User: The target is a Fusarium protein listed as "Chromosome 2, complete genome": MSANEANSNIRKNIEETVNSFLLSYEDGRVQNDTSIINRDVTPECTRQLLPASLLKALGAPESVVFSNDQYEKLYADDLAVGGVYNTVTKNLVIDAEARRAAVTSKSDFKYKDGDSLVVEFSWTLNFNEDGTKIDKVIEFADADAVKRMAAKAQELQASRETNGVNGDSGKLEKEVEFFETG
The starting minibinder is: RPYTLDELLPIVERAIERYWEVNILGEDDDDDDDDDDPLFRELSSMSGAALLAARDRVEALIERERRRRR

Backbone model:
């Protein structure tokens, strides 16, 4: 196999891996299986979320880097209230020699009550030697959309409250009501 | 004993930080952070989404108070 054929094979592998990875969020919804989002990553893959305003909106530590298991917990929270639909990818750039790719995507997030919103992403991905697995993810997401997702998730959790404790009887609620009414 | 708004926000923010440490990052400090503050104990039992909503409510109240003073 010539060097040009090996490089062409790596490029094809990277393209397939990118497409499978970006579709894994939809497939995790379809199969109701959070582990699907990790099907295309190495066990030691690191995941970073940007921009900093997104981390602030989520209340996350400022420079957090997630393991696969930690990131799967975030996805599980999303899957509890809705799921990813209609993923479109654009602007794929592959550097096969460096084993890197950049791509943009857009998805609908649809809630179980029927509401939906659009989330846009930019991805920078690093790959293993043959391009079949991702070993580093940088996910730049629309922070405003993510903040709206969190607000909607809270509304849905409040409407489905089955806990024996009423939310309007707690210490926090009493303190906040004091300021809201004064 | 009521809290001021400037006291409420840091308590909510600390509860959010603990939520991340315990529930998302899996750090081993769920028994080491013993806080006797009844408000913090209540907040520590809340979901991440509820804590973020609480932060947003407190921040909105702080901003409303700043506008009143202008």
């Amino acid at each position: 196999m010539s060097a040009n054929e090996a490089n062409s094979n790596i490029r094809k592998n990277i393209e397939e891996t990118v497409n499978s990875f970006l579709l894994s969020y939809e497939d995790g919804r379809v199969q109701n299986d959070t582990s699907i989002i990790n099907r295309d990553v190495t066990p030691e893959c690191t995941r970073q979320l940007l921009p900093a305003s997104l981390l602030k909106a989520l209340g996350a530590p400022e420079s957090v880097v997630f393991s696969n298991d930690q990131y799967e917990k975030l996805y599980a929270d999303d899957l509890a209230v809705g799921g990813v639909y209609n993923t479109v990818t654009k602007n794929l750039v592959i550097d096969a020699e460096a084993r890197r790719a950049a791509v943009t995507s857009k998805s609908d997030f649809k809630y179980k009550d029927g509401d939906s919103l659009v989330v846009e992403f930019s991805w920078t991905l690093n790959f293993n030697e043959d391009g079949t697995k991702i070993d580093k993810v940088i996910e730049f997401a629309d922070a405003d959309a993510v903040k709206r997702m969190a607000a909607k998730a809270q509304e849905l959790q409040a409407s489905r409250e089955t806990n024996g404790v009423n939310g309007d009887s707690g210490k926090l609620e009493k303190e906040v009501e004091f300021f809201e009414t004064g | 004993r009521p809290y001021t708004l400037d006291e409420l926000l840091p308590i909510v923010e600390r509860a959010i930080e603990r939520y991340w440490e315990v529930n998302i990052l899996g750090e081993d400090d769920d028994d080491d952070d013993d806080d006797d503050d009844p408000l913090f104990r209540e907040l520590s039992s809340m979901s991440g989404a509820a804590l973020l909503a609480a932060r947003d409510r407190v921040e909105a109240l702080i901003e409303r108070e700043r506008r009143r003073r202008r």

Advisor: Every structure and effect described here is a computed prediction, not a measurement.

User: Does I24->L + A49->Q undermine what the starting design already does well?

Advisor: Yes, it badly undermines predicted binding. Binder position 24, in helix 1, trades target K73 and L74 for V64, F66 and Q70. Position 49, in helix 4, shifts from target Q154 to A153. Either swap could be responsible, and the starting design remains the incumbent.

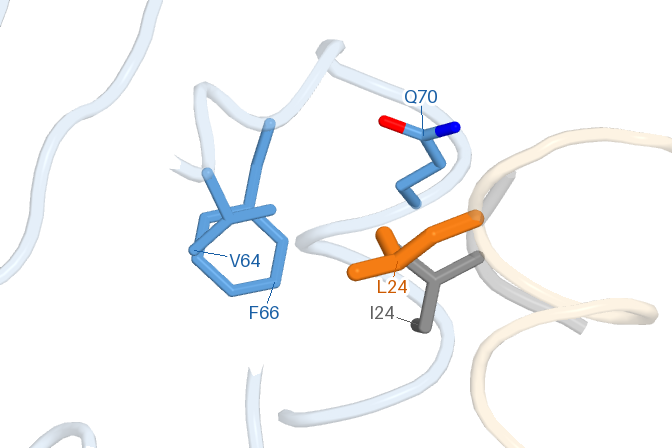
I24->L with target V64, F66 and Q70, the old binder overlaid on the new pose (old side chain gray, new orange, target residues blue). The close-ups each come from a single predicted structure, whose polar contacts are dashed; the discussion ignores those that don't recur across predictions.

User: Is binding impaired by V12->T + L25->N?

Advisor: Yes, severely in the prediction, which cannot place this variant reliably. In helix 1, V12 only grazes target L172, but L25 rests against target P61 and F66. A polar asparagine probably suits that greasy patch poorly, though threonine may contribute.

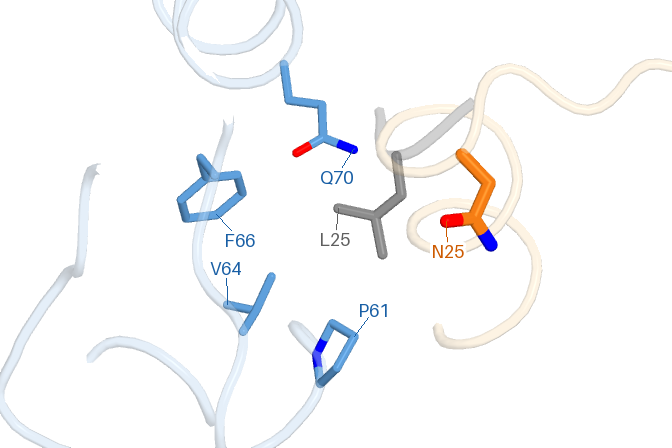
L25->N, overlaid on the earlier pose, with target P61, V64, F66 and Q70.

User: Does R1->H + I16->V + R64->N weaken or strengthen the binder's grip?

Advisor: It weakens the modelled grip. H1 gains a hydrogen bond to target E175 and contact with F178, and V16 still meets target G59. However, N64 loses arginine's hydrogen bond to the target's F179 backbone, perhaps for lack of reach, and binder E42 and S47 also lose hydrogen bonds.

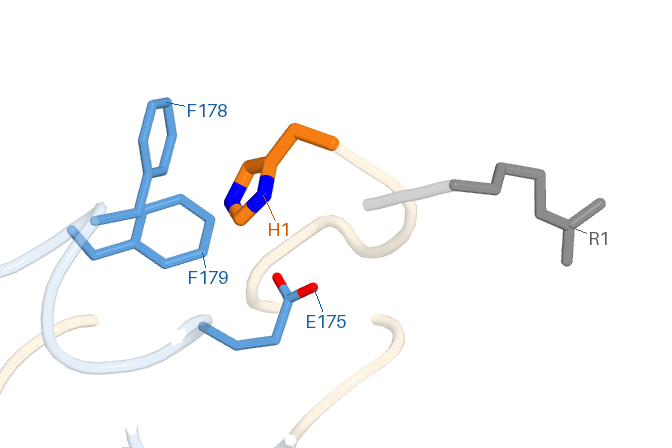
R1->H with target E175, F178 and F179, the old binder overlaid on the new pose.

User: What happens to affinity with R1->G + D32->A + A49->M?

Advisor: Predicted affinity falls. Binder positions 1 and 32 have little or no target contact before or after. M49 moves from target Q154 to A153, and binder S47 loses its hydrogen bond to target Q157, suggesting a local disturbance.

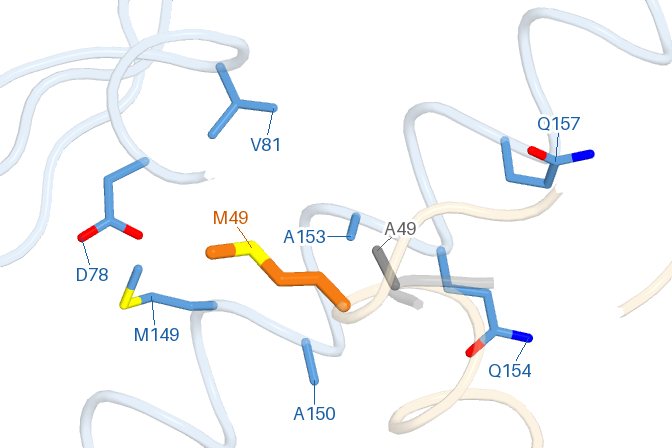
A49->M amid target residues including A150, A153, Q154 and Q157.

User: Does P2->N + R55->F + R57->H undermine the incumbent?

Advisor: Yes, predicted binding is far worse, with no dependable placement. In the incumbent's helix 4, R55 hydrogen-bonds to the backbone of target K56 and A57, while R57 forms salt bridges with target E173 and E180. Phenylalanine's side chain cannot donate those bonds and histidine is mostly neutral, which plausibly matters more than losing the peripheral P2.

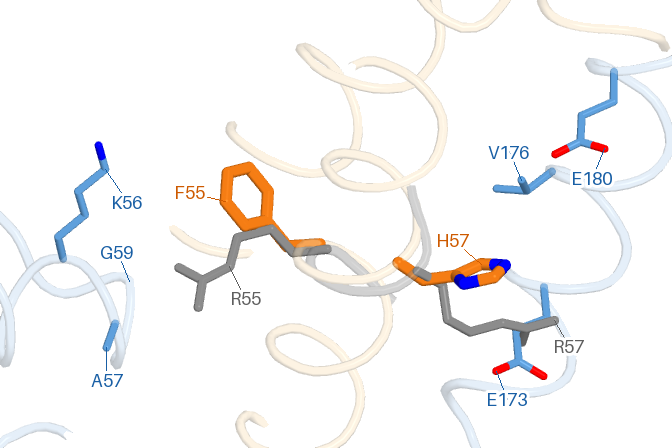
R57->H and R55->F with target K56, A57, E173 and E180.

User: Is binding impaired by L39->W + R57->K?

Advisor: Yes, computed binding is impaired. W39, in helix 3, keeps target K171 and L172 and adds E175, but binder Y3 and L8 stop packing against that glutamate. K57 still touches target V176 yet loses the salt bridges, so positive charge alone may not be enough there.

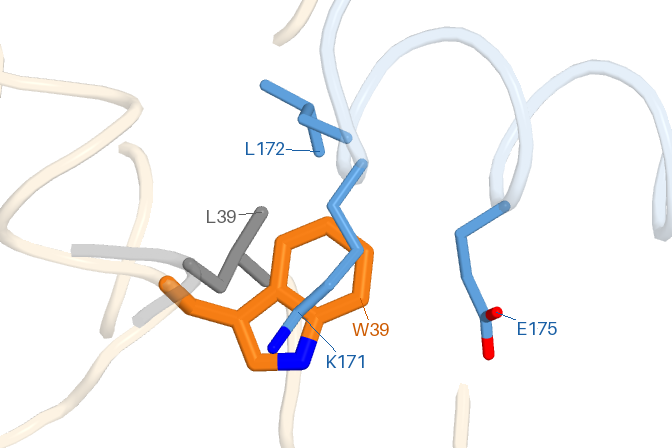
L39->W with target K171, L172 and E175.

User: Does P2->R + Y19->W + N23->V loosen or tighten the grip?

Advisor: Neither; the predicted grip is essentially unchanged. R2 finds no stable partner, W19 only brushes the target, and V23 makes a backbone hydrogen bond to target K73. Lost packing elsewhere, including binder W20 against target L74, may offset that gain. The incumbent stays.

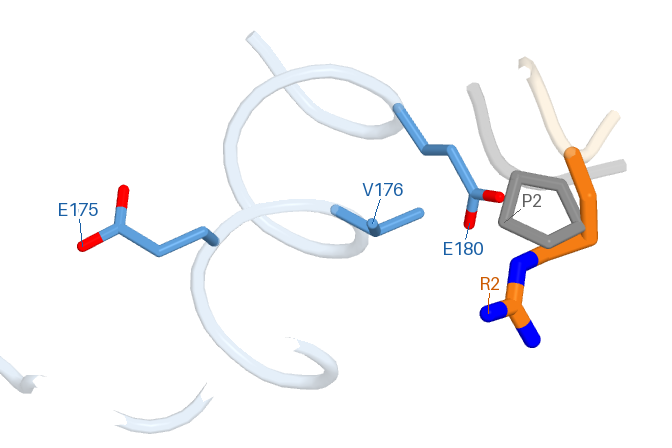
P2->R with target E175, V176 and E180.

User: How does affinity respond to S47->T + L61->M + R64->Y?

Advisor: Expected affinity falls sharply. M61 adds target V176 to its contacts with F179 and E180. But loop residue T47 touches target Q157 without serine's hydrogen bond, and Y64 loses the bond to the target's F179 backbone. The extra packing apparently cannot compensate.

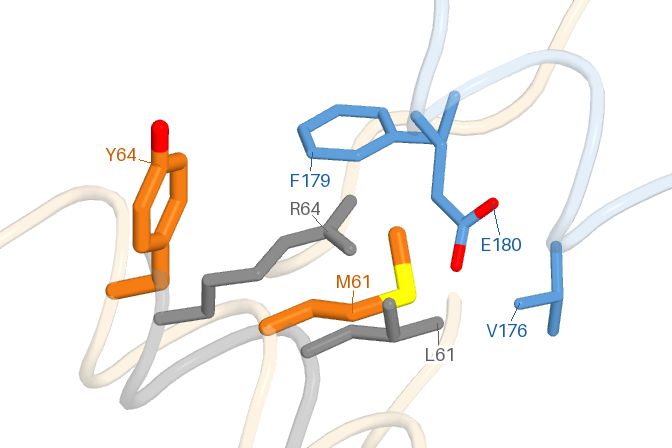
L61->M and R64->Y with target V176, F179 and E180.

User: Does P2->E + I24->K + A53->E undermine the incumbent's strengths?

Advisor: Yes, it undermines modelled binding, despite new salt bridges from E2 to target K171 and from K24 to target D77. E2 also sits near the like-charged target E175, K24 gives up target K73, and E53 loses alanine's contact with target Q154. The added charges may cost more than they return.

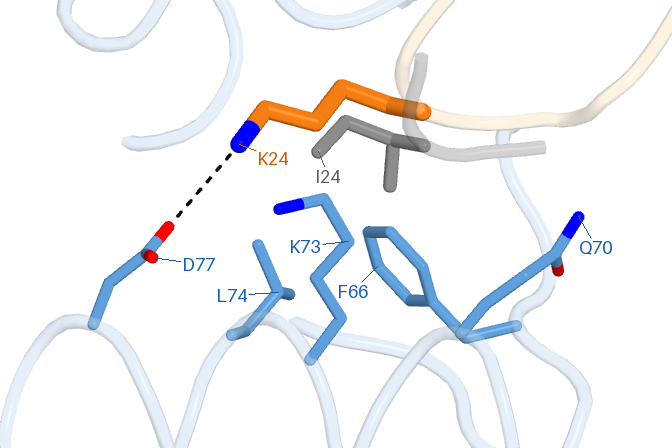
I24->K with target residues including K73, L74 and D77.

User: Is binding impaired by E42->D + A50->Q + L61->F?

Advisor: Yes, predicted binding is greatly impaired. E42, in helix 3, hydrogen-bonds to the backbone of target K171 and L172. The shorter aspartate loses those bonds and lies near target D168, where repulsion is likely. Q50 loses a backbone bond to target Q154, while F61 adds contact with target V176.

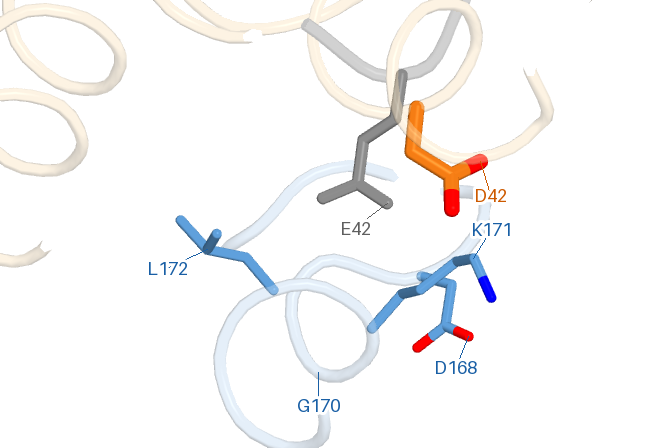
E42->D with target D168, G170, K171 and L172.

User: Does R1->K + S47->M + R64->D weaken or strengthen the grip?

Advisor: It weakens the computed grip. Binder position 1 stays marginal, M47 cannot reproduce serine's hydrogen bond to target Q157, and D64 loses target F179. Aspartate has no side-chain donor to offer a backbone carbonyl, which may explain part of the decline.

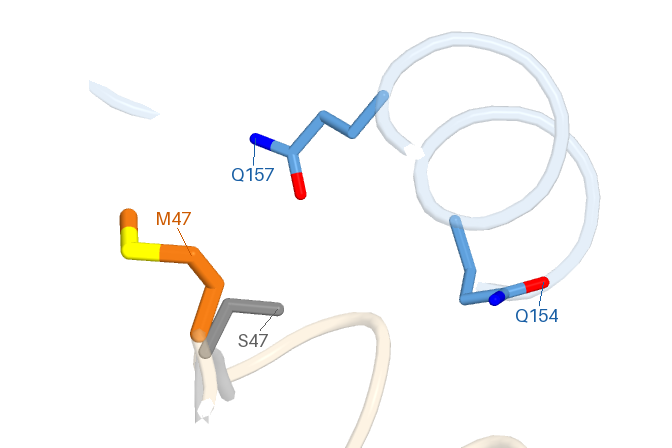
S47->M with target Q154 and Q157.

User: What happens to affinity when S47->P + A49->L + A53->G is introduced?

Advisor: Predicted affinity rises, and this variant becomes the incumbent. P47 exchanges the bond to target Q157 for packing against V81. L49 leaves target Q154 for F109, M149 and A150, a hydrophobic patch that glutamine and methionine did not engage in earlier variants. G53 only skims the target and may allow a closer approach. Better nonpolar burial is a plausible cause, though no swap is isolated.

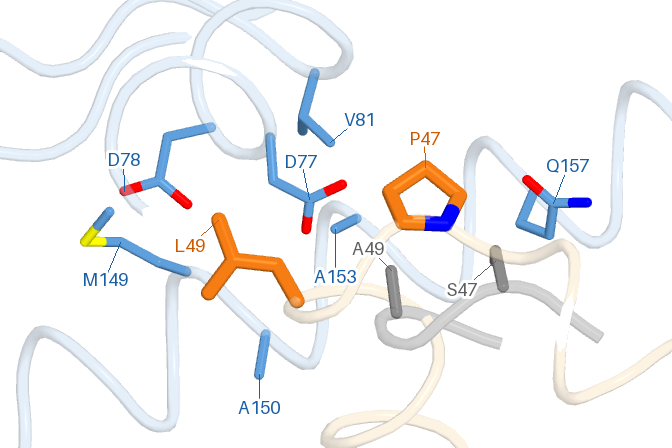
A49->L and S47->P with target residues including V81, M149, A150 and Q157.

User: Does L43->Q + R64->W undermine the new incumbent?

Advisor: Yes, heavily, according to the prediction. Q43, in helix 3, still meets target L172 but sets a polar group beside that hydrophobic side chain. W64 loses the bond to the target's F179 backbone, and binder L49 slips off target F109.

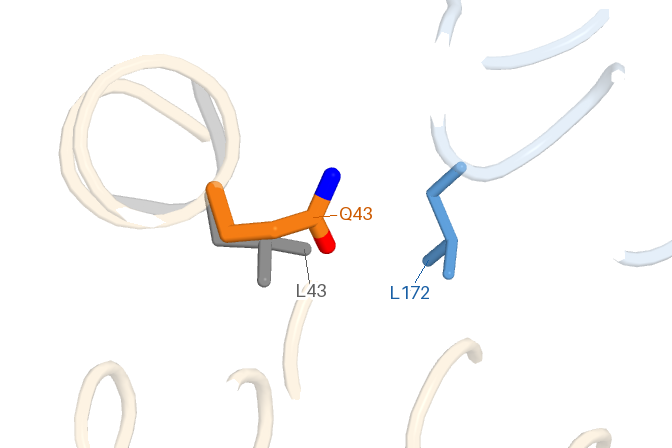
L43->Q with target L172.

User: Is binding impaired by P2->R + Y3->R?

Advisor: Not at all; predicted binding is enhanced, and both swaps join the incumbent. In the binder's opening loop, R2 goes beyond proline's faint contact to hydrogen-bond with the target's K174 backbone and lie against F178. R3 replaces tyrosine's backbone hydrogen bond to target E175 with a salt bridge. Positive charge seems to suit this glutamate-rich stretch.

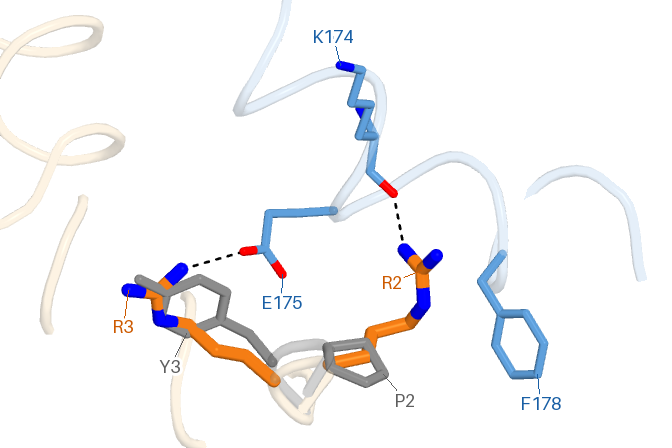
Y3->R and P2->R with target K174, E175 and F178.

User: Does R3->Y + P47->S weaken or strengthen the grip?

Advisor: It weakens the predicted grip, so the incumbent stands. Y3 recovers its backbone bond but forfeits the salt bridge to target E175, and S47 only grazes target V81. This suggests that R3, P47 or both contribute.

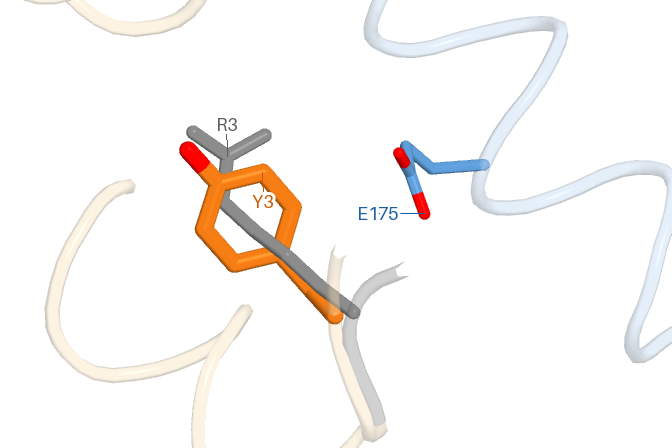
R3->Y with target E175.

User: Which design is best overall?

Advisor: The one carrying P2->R + Y3->R + S47->P + A49->L + A53->G, predicted to bind far better than the start: RRRTLDELLPIVERAIERYWEVNILGEDDDDDDDDDDPLFRELSSMPGLALLGARDRVEALIERERRRRR

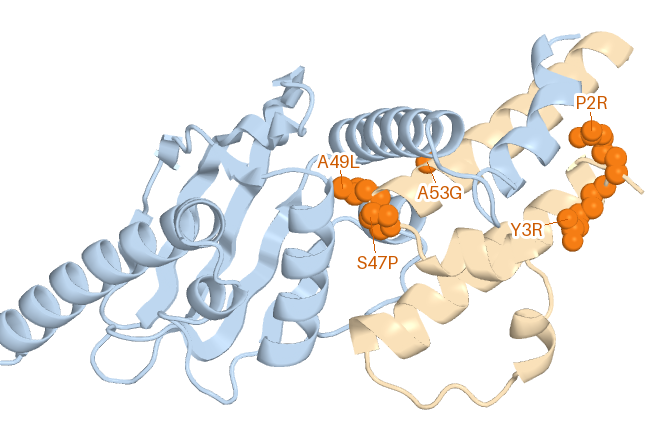
The final complex, target pale blue and binder pale orange, with side chains that differ from the start as orange spheres.

User: What does this target want from a binder?

Advisor: The predictions favor arginines at binder positions 2 and 3, facing target K174, E175 and F178. They also favor nonpolar P47 and L49 against target V81, F109 and M149, accompanied by a small G53. These swaps come in groups, so individual contributions are inferred.

They favor keeping the binder's hydrophobic I24 and L25 near target F66, beside W20, which is never swapped but makes broad contact from target L58 to P61. Long charged side chains appear preferred elsewhere: E42 and R55 for the target's backbone, R57 for target E173 and E180, and R64 for the backbone of target F179.

The predictions argue against shortening those side chains or making the nonpolar contacts polar, and every variant that replaces R64 fares worse. They also discourage adding bulk or a salt bridge at the expense of several established contacts.